Mutating a nanobody against a DUF2203 family protein

The target is a DUF2203 family protein from Chloroflexota, possibly a single domain of it.

Target sequence: MTRYFTLEEAQELVNWLEEIFNGLSKLLKRLDELNDNIEQLENPVISNGLDDVVTQRIESMEQELSQTLTKINEQIQTVHQRGILVKSIQNGLVDFPYIFEDREVYLCWHSGEQEIKYWHEIDTGFPGRKPL

Starting nanobody (VHH), numbered sequentially along the chain: QVQLVESGGGLVQPGGSLRLSCVASGFTDDSYSSNWFRQAPGKEREFVAGVTRKGDIKYYADSVKGRFTVSRDDAKNTVYLQMNSLKPEDTGVYYCKRYYEIIGMSLWGQGTQVTVSS

Computed backbone of the complex, before any changes:
């Protein structure tokens, strides 16, 4: 069952969301680094003569990648448990279910914004957001 | 613990069938597209089959079209590759890849071996 927010309720969560997304940004950066490093080490041109050492290094990075994904998932679920929709960690986007003139829309927040100033139709997303 | 895990590979005779599974555990988002790749020894990894985020569009490499079918079961967080009429040239390690929109990146499994041989 969808929880709907008032603008005031959503505004009270902005500072908390910013802290969550600062943490998620660091985790996502590490995830991206691990993924790039693993892809480089799996390049067939590089594999000659280093298979055992390369294999152990990849395995270690895959373990850290898994741990990082678990932490990201836990943070996403904390936001979802409040009824807030995480749309993108990379872009720092969340939506709040909101009722406007008897229809469902989203209040839109972008990481770095000091307050919620925008809304959009359910099907337009961030590019279609409009000032409150 | 959160990673893609392929299973269902093995040794099979030409003309046989296998079904591969790709399961994600510990990451529950269902907004992803998924592709299967394979790699034979000494060869580059090649695309095999894919399915879009909604599961409404499926596409295949010419070499497997008509023999392989990709599908999703979101209740089990699983993507399948049904491989029929297998040929020796289908031999290789099969990898699952998922692109997750929420994190803006792809995740890979470690692969499962498929061997088609008498």
């Amino acid at each position: 069952m969808t929880r709907y927010f008032t603008l005031e309720e959503a505004q009270e969560l902005v500072n908390w969301l910013e802290e969550i997304f600062n943490g998620l940004s660091k985790l996502l950066k590490r995830l991206d680094e691990l993924n790039d490093n693993i892809e480089q080490l799996e390049n067939p041109v590089i594999s000659n003569g280093l298979d055992d050492v390369v294999t152990q290094r990849i395995e270690s990075m895959e373990q850290e990648l898994s741990q990082t994904l678990t932490k990201i998932n836990e943070q996403i679920q904390t936001v979802h448990q409040r009824g807030i929709l995480v749309k993108s960690i990379q872009n720092g986007l969340v939506d709040f279910p909101y009722i406007f003139e008897d229809r469902e829309v989203y209040l839109c927040w972008h990481s770095g914004e000091q307050e919620i100033k925008y809304w959009h139709e359910i099907d337009t997303g961030f590019p279609g957001r409009k000032p409150l | 613990q959160v990673q893609l895990v392929e299973s269902g590979g093995g040794l099979v005779q030409p003309g046989g069938s296998l079904r591969l599974s790709c399961v994600a555990s510990g990451f529950t988002d269902d907004s992803y597209s998924s592709n299967w790749f394979r790699q034979a020894p000494g060869k580059e990894r090649e695309f095999v089959a894919g399915v879009t985020r909604k599961g409404d569009i499926k596409y295949y490499a010419d070499s497997v079209k008509g023999r392989f079918t990709v599908s999703r079961d979101d209740a089990k967080n699983t993507v399948y590759l049904q491989m029929n009429s297998l040929k020796p040239e289908d031999t290789g390690v099969y990898y699952c890849k998922r692109y997750y929109e929420i994190i803006g990146m792809s995740l890979w499994g470690q692969g499962t071996q498929v061997t088609v041989s008498s």

All structures and binding outcomes here are computational predictions, and none comes from an assay.

The first mutant is S106T, in the binder's CDR3, where the serine only grazes target N35. Its predicted binding is a loss relative to the starting design, which remains the incumbent, or best design so far. The mutant has no reliable pose. Threonine's branch near the backbone may suit this loop poorly.

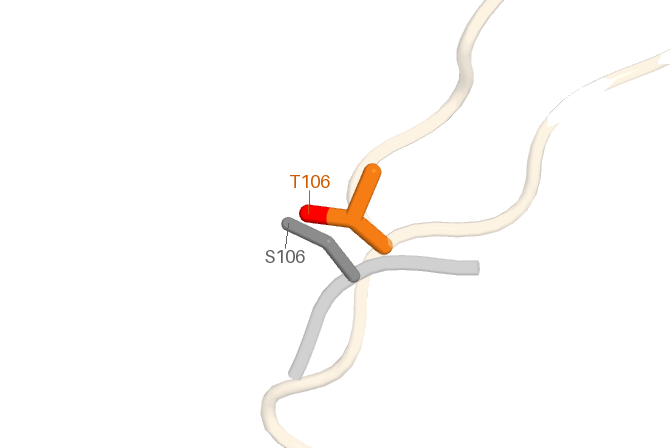
S106T is shown with no target residue near enough to draw; in the close-ups, old side chains are gray, new ones orange and target residues blue. Throughout, dashed lines are the polar contacts of just the one model drawn; the discussion ignores those that don't recur across predictions.

L107E changes a CDR3 leucine that rests against target L69. This mutant should bind less tightly than the incumbent, according to the prediction. No dependable pose emerges, plausibly because a charged carboxylate is a poor partner for leucine.

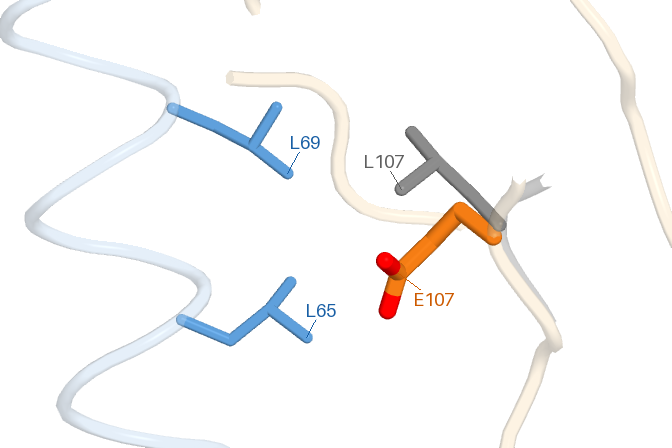
L107E is laid onto the earlier pose, beside target L65 and L69.

S34A alters a CDR1 serine with no steady target contact. The computed effect on binding is favorable, and the mutation is kept. Alanine makes no steady contact either, so the interface does not explain the gain.

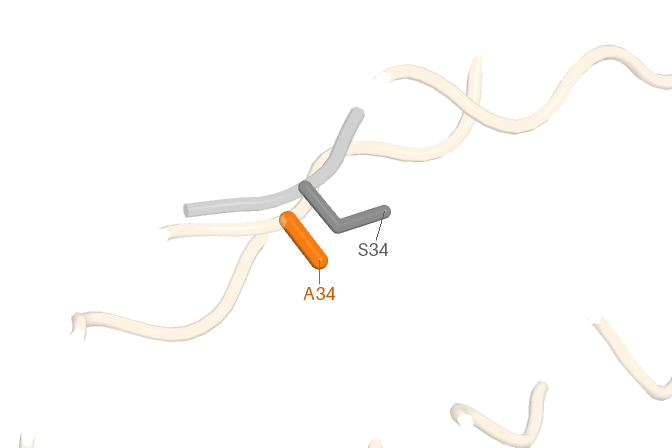
S34A is shown with no target residue near enough to draw.

I103L replaces a CDR3 isoleucine lying against target L28. The predicted result is a gain, and this mutant becomes the incumbent. Leucine keeps the L28 contact. It has the same size as isoleucine but branches farther from the backbone, which may fit this nonpolar surface better.

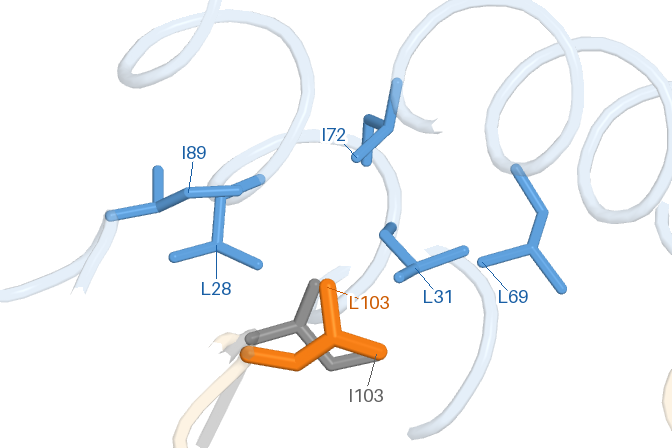
I103L is shown among target L28, L31, L69, I72 and I89.

F27H+S106P changes both a CDR1 phenylalanine that covers target L69, N73 and I76 and the serine at the edge of target N35. The pair is expected to bind far less tightly than the incumbent. It cannot be placed with confidence. Histidine brings polarity to a largely nonpolar patch and proline restricts the CDR3 backbone, so either could be responsible.

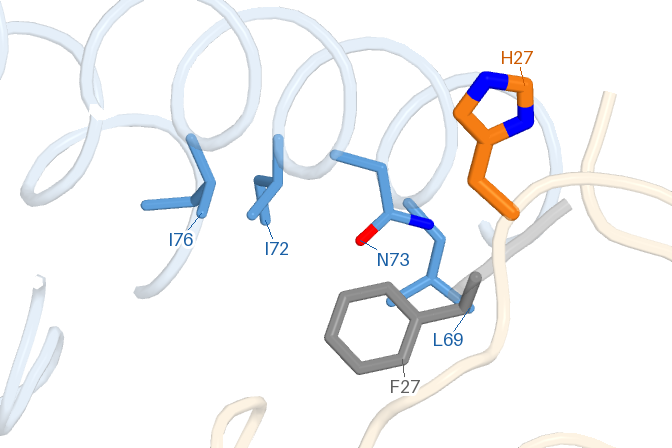
F27H is shown with target L69, I72, N73 and I76.

G26I+L107I changes a CDR1 glycine that brushes target T70 and N73, along with the leucine on target L69. The prediction is favorable, and both mutations are carried forward. I26 packs against target L69 and N73, while I107 retains the L69 contact. Binder Q1 gains a backbone hydrogen bond to target S66, but binder Q3 leaves target L65 and binder T28 loses its hydrogen bonds to target N73 and Q77. Adding a nonpolar side chain where glycine had none is an attractive explanation, although neither mutation is tested alone.

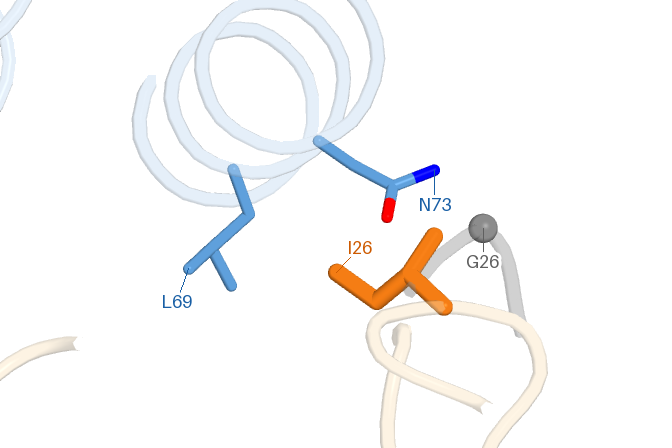
G26I is shown beside target L69 and N73.

M105N replaces a CDR3 methionine stretched across target L28, L31 and D32. Modelled binding shows a large loss against the incumbent, and no reliable pose is found. A short, polar asparagine probably cannot cover the two leucines as a long, flexible methionine does.

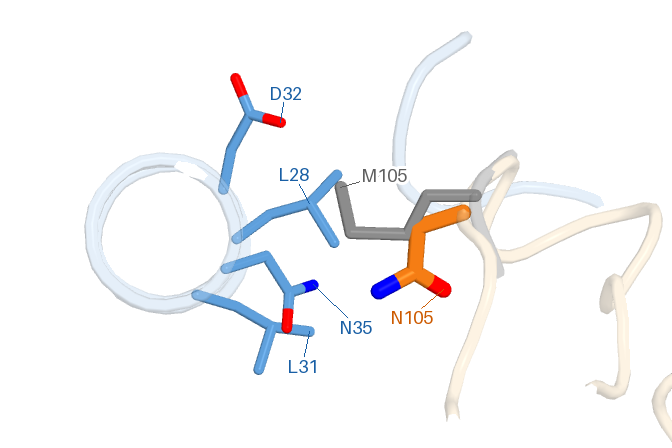
M105N is laid onto the earlier pose, with target L28, L31, D32 and N35.

F27P removes the phenylalanine that, in the incumbent, touches target L69, I72, N73 and I76 and makes a backbone hydrogen bond to N73. Predicted binding is much weaker. Proline touches only N73 and loses the hydrogen bond. Its ring probably reaches too little of the nonpolar patch and may also distort CDR1.

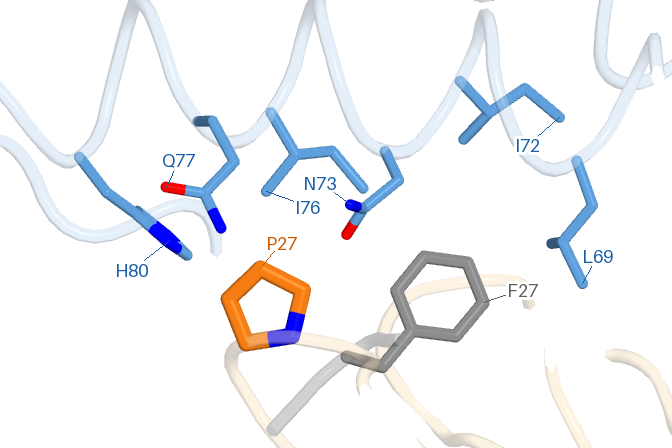
F27P is shown with target L69, I72, N73, I76, Q77 and H80.

F27L+I57S changes the same phenylalanine and a CDR2 isoleucine that has no steady target contact. The computed verdict is favorable, and the double mutant becomes the incumbent. L27 packs only against target L69, and S57 stays clear of the target. The contacts do not account for the gain, and neither mutation can be credited separately. An aromatic ring at position 27 does, however, appear dispensable.

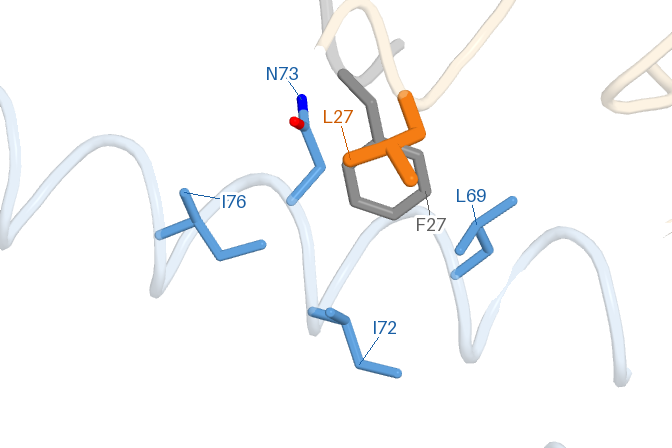
F27L is shown with target L69, I72, N73 and I76.

I26Y replaces the isoleucine that now lies along target S66, L69 and T70. The outcome for predicted binding is a loss relative to the incumbent. Tyrosine keeps the S66 contact and adds a backbone hydrogen bond to target N73, but leaves L69 and T70. Binder T28 also bonds to N73, and binder I102 and L103 pick up target I89 and I72, respectively. These additions apparently do not make up for a compact aliphatic group against the helix.

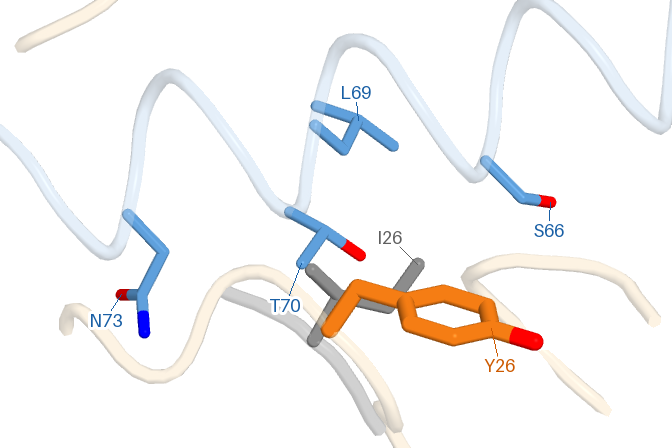
I26Y is shown beside target S66, L69, T70 and N73.

S106N changes the serine, which by now has a backbone hydrogen bond with target N35. This mutant is expected to bind about as well as the incumbent, and it is not adopted. Asparagine preserves the bond, consistent with a position that contributes mainly through its backbone.

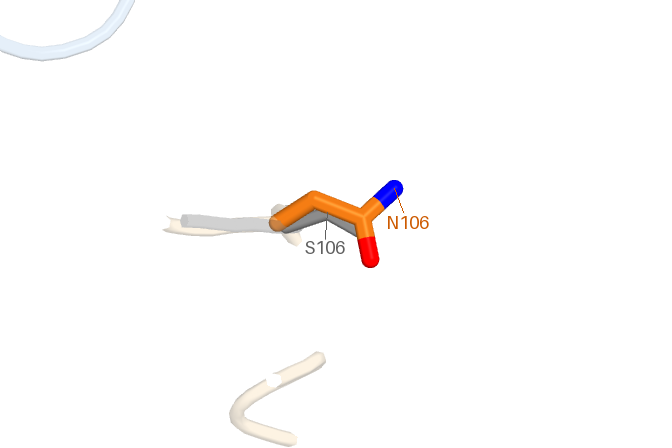
S106N is shown with no target residue near enough to draw.

I26Q returns to the isoleucine on target S66, L69 and T70. The predicted effect on binding is strongly unfavorable. Glutamine hydrogen-bonds to S66 and still touches L69, but loses T70, while binder T28 gains hydrogen bonds to target N73. The likely lesson is that polar groups must shed water to pair up, so new hydrogen bonds need not repay lost nonpolar packing.

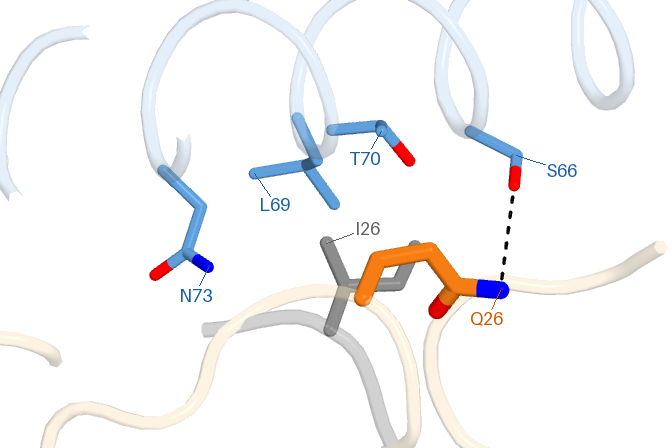
I26Q is shown beside target S66, L69, T70 and N73.

I102Y replaces a CDR3 isoleucine that packs against target I76 and V86 and forms a backbone-to-backbone hydrogen bond with target I89. Computed binding falls below the incumbent's. Tyrosine keeps these contacts and reaches target H80, but the pose shifts. Binder T28 gains hydrogen bonds to target N73 and Q77, whereas binder Q1, L103 and M105 lose their contacts with target S66, L28 and D32, respectively. The larger ring seems to be accommodated at the expense of the surrounding interface.

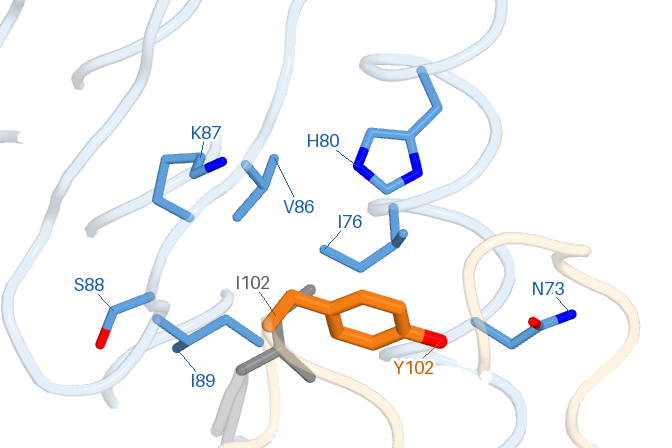
I102Y is shown with target N73, I76, H80, V86, K87, S88 and I89.

I102F+M105R changes that isoleucine together with the methionine on target L28, L31 and D32. The model expects weaker binding than the incumbent's. F102 keeps target I76 and the backbone bond, but trades packing on V86 for I89. R105 keeps target L28, forms a salt bridge with D32 and a hydrogen bond with Q90, and gives up L31. Binder T28 again bonds to target N73 and Q77, while binder L103 leaves target L28 and binder S106 loses its bond to target N35. The resemblance to I102Y suggests a cost from the aromatic ring, though arginine's share cannot be separated out.

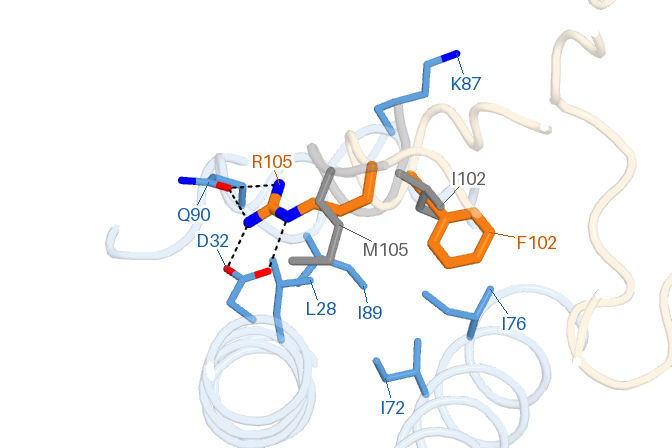
I102F+M105R is shown with target L28, D32, I72, I76, K87, I89 and Q90.

G104A+S106D changes a CDR3 glycine that skims target Q90 and the serine bonded to target N35. The prediction is strongly unfavorable. A104 remains marginal to Q90, and D106 loses the N35 bond. Binder Q3 gains packing and hydrogen bonds at target S66 as binder I26 withdraws from it. The loop may need glycine's flexibility, or aspartate may be repelled by the acidic helix bearing target D32; the pair cannot distinguish these possibilities.

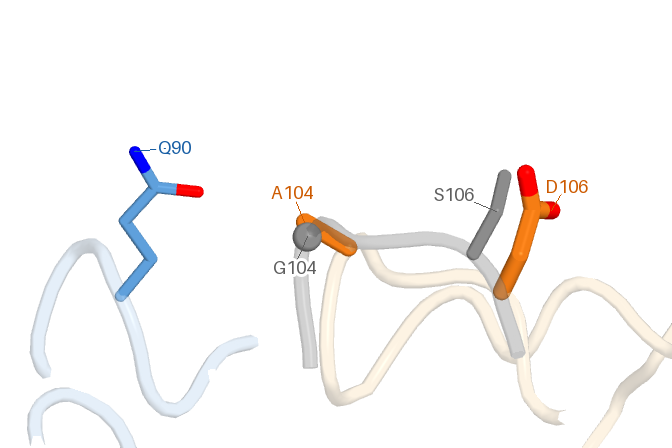
G104A+S106D is shown near target Q90.

L27R replaces the CDR1 leucine on target L69. Modelled binding suffers a large loss relative to the incumbent. Arginine leaves L69 and only grazes target N73 and Q77. Binder I107 picks up L69, but binder I26 loses target S66. The charged side chain probably favors solvent over the nonpolar patch that leucine covered.

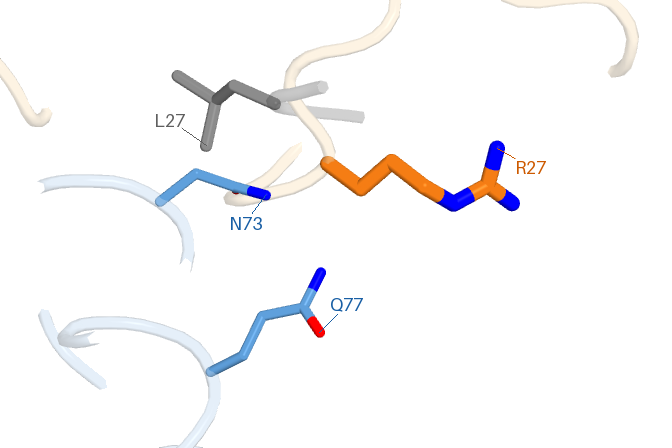
L27R is shown near target N73 and Q77, with the old binder laid onto the new pose.

L103H changes the CDR3 leucine that now bridges target L28 and L69. This mutant is predicted to bind far less tightly than the incumbent, and it has no trustworthy pose. A polar ring is probably ill suited to the space between two leucines.

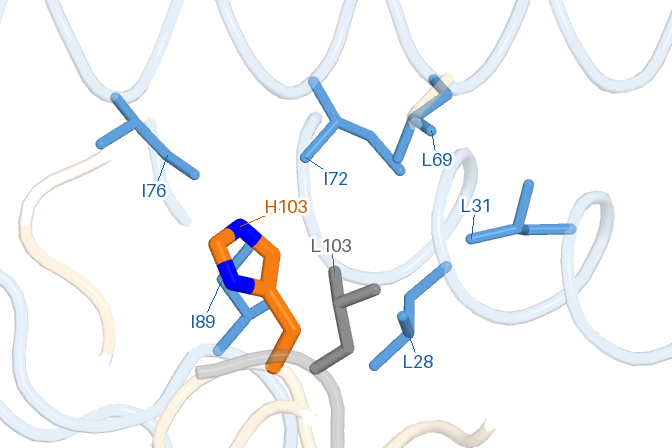
L103H is laid onto the earlier pose, among target L28, L31, L69, I72, I76 and I89.

L103W replaces the same bridging leucine. The computed effect is strongly unfavorable, again without a reliable pose. Tryptophan is hydrophobic but much bulkier, which suggests that this site selects for size and shape as well as nonpolar character.

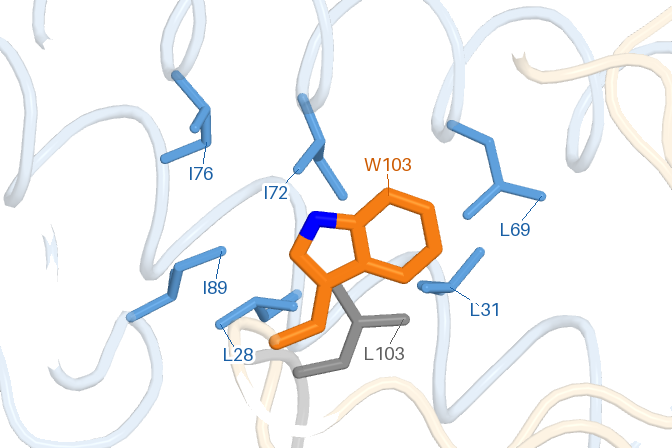
L103W is shown among target L28, L31, L69, I72, I76 and I89.

The best design overall is the incumbent established by F27L+I57S. It carries G26I+F27L+S34A+I57S+I103L+L107I, has a confidently modelled interface, and is predicted to bind far better than the starting nanobody.

Final sequence: QVQLVESGGGLVQPGGSLRLSCVASILTDDSYSANWFRQAPGKEREFVAGVTRKGDSKYYADSVKGRFTVSRDDAKNTVYLQMNSLKPEDTGVYYCKRYYEILGMSIWGQGTQVTVSS

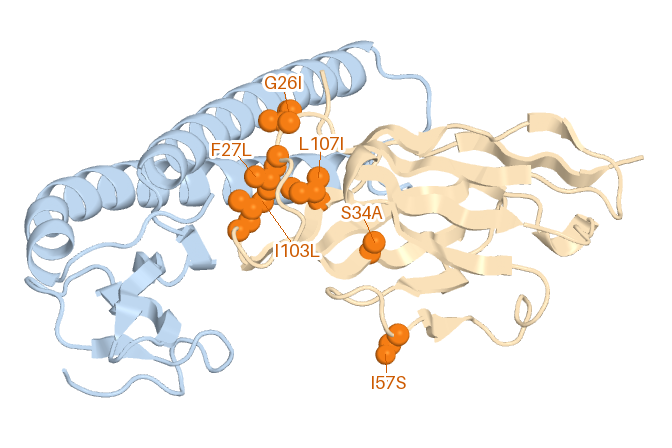
The final complex has the target in pale blue, the binder in pale orange, and side chains that differ from the start as orange spheres.

The predictions favor a binder that covers this target's nonpolar helical surface with medium-sized, nonaromatic side chains. Target L69 is central, contacted by binder Q3, I26, L27 and L103. In CDR1, isoleucine suits position 26, along target S66, L69 and T70, and leucine suits position 27. In CDR3, the favored residues are isoleucine at 102 against target I76 and V86, leucine at 103 between target L28 and L69, and methionine at 105 across target L28, L31 and D32. Backbone hydrogen bonds from binder Q1, I102 and S106 to target S66, I89 and N35, respectively, complete the interface. Position 106 accepts serine or asparagine, and keeping glycine at 104 and an aliphatic residue at 107 is the cautious choice.

The predictions disfavor polar or charged replacements at the packing positions, aromatic rings at 26, 102 and 103, proline at 27 and threonine at 106. Mutants that gain hydrogen bonds or a salt bridge while disturbing the aliphatic packing are consistently predicted to bind less well.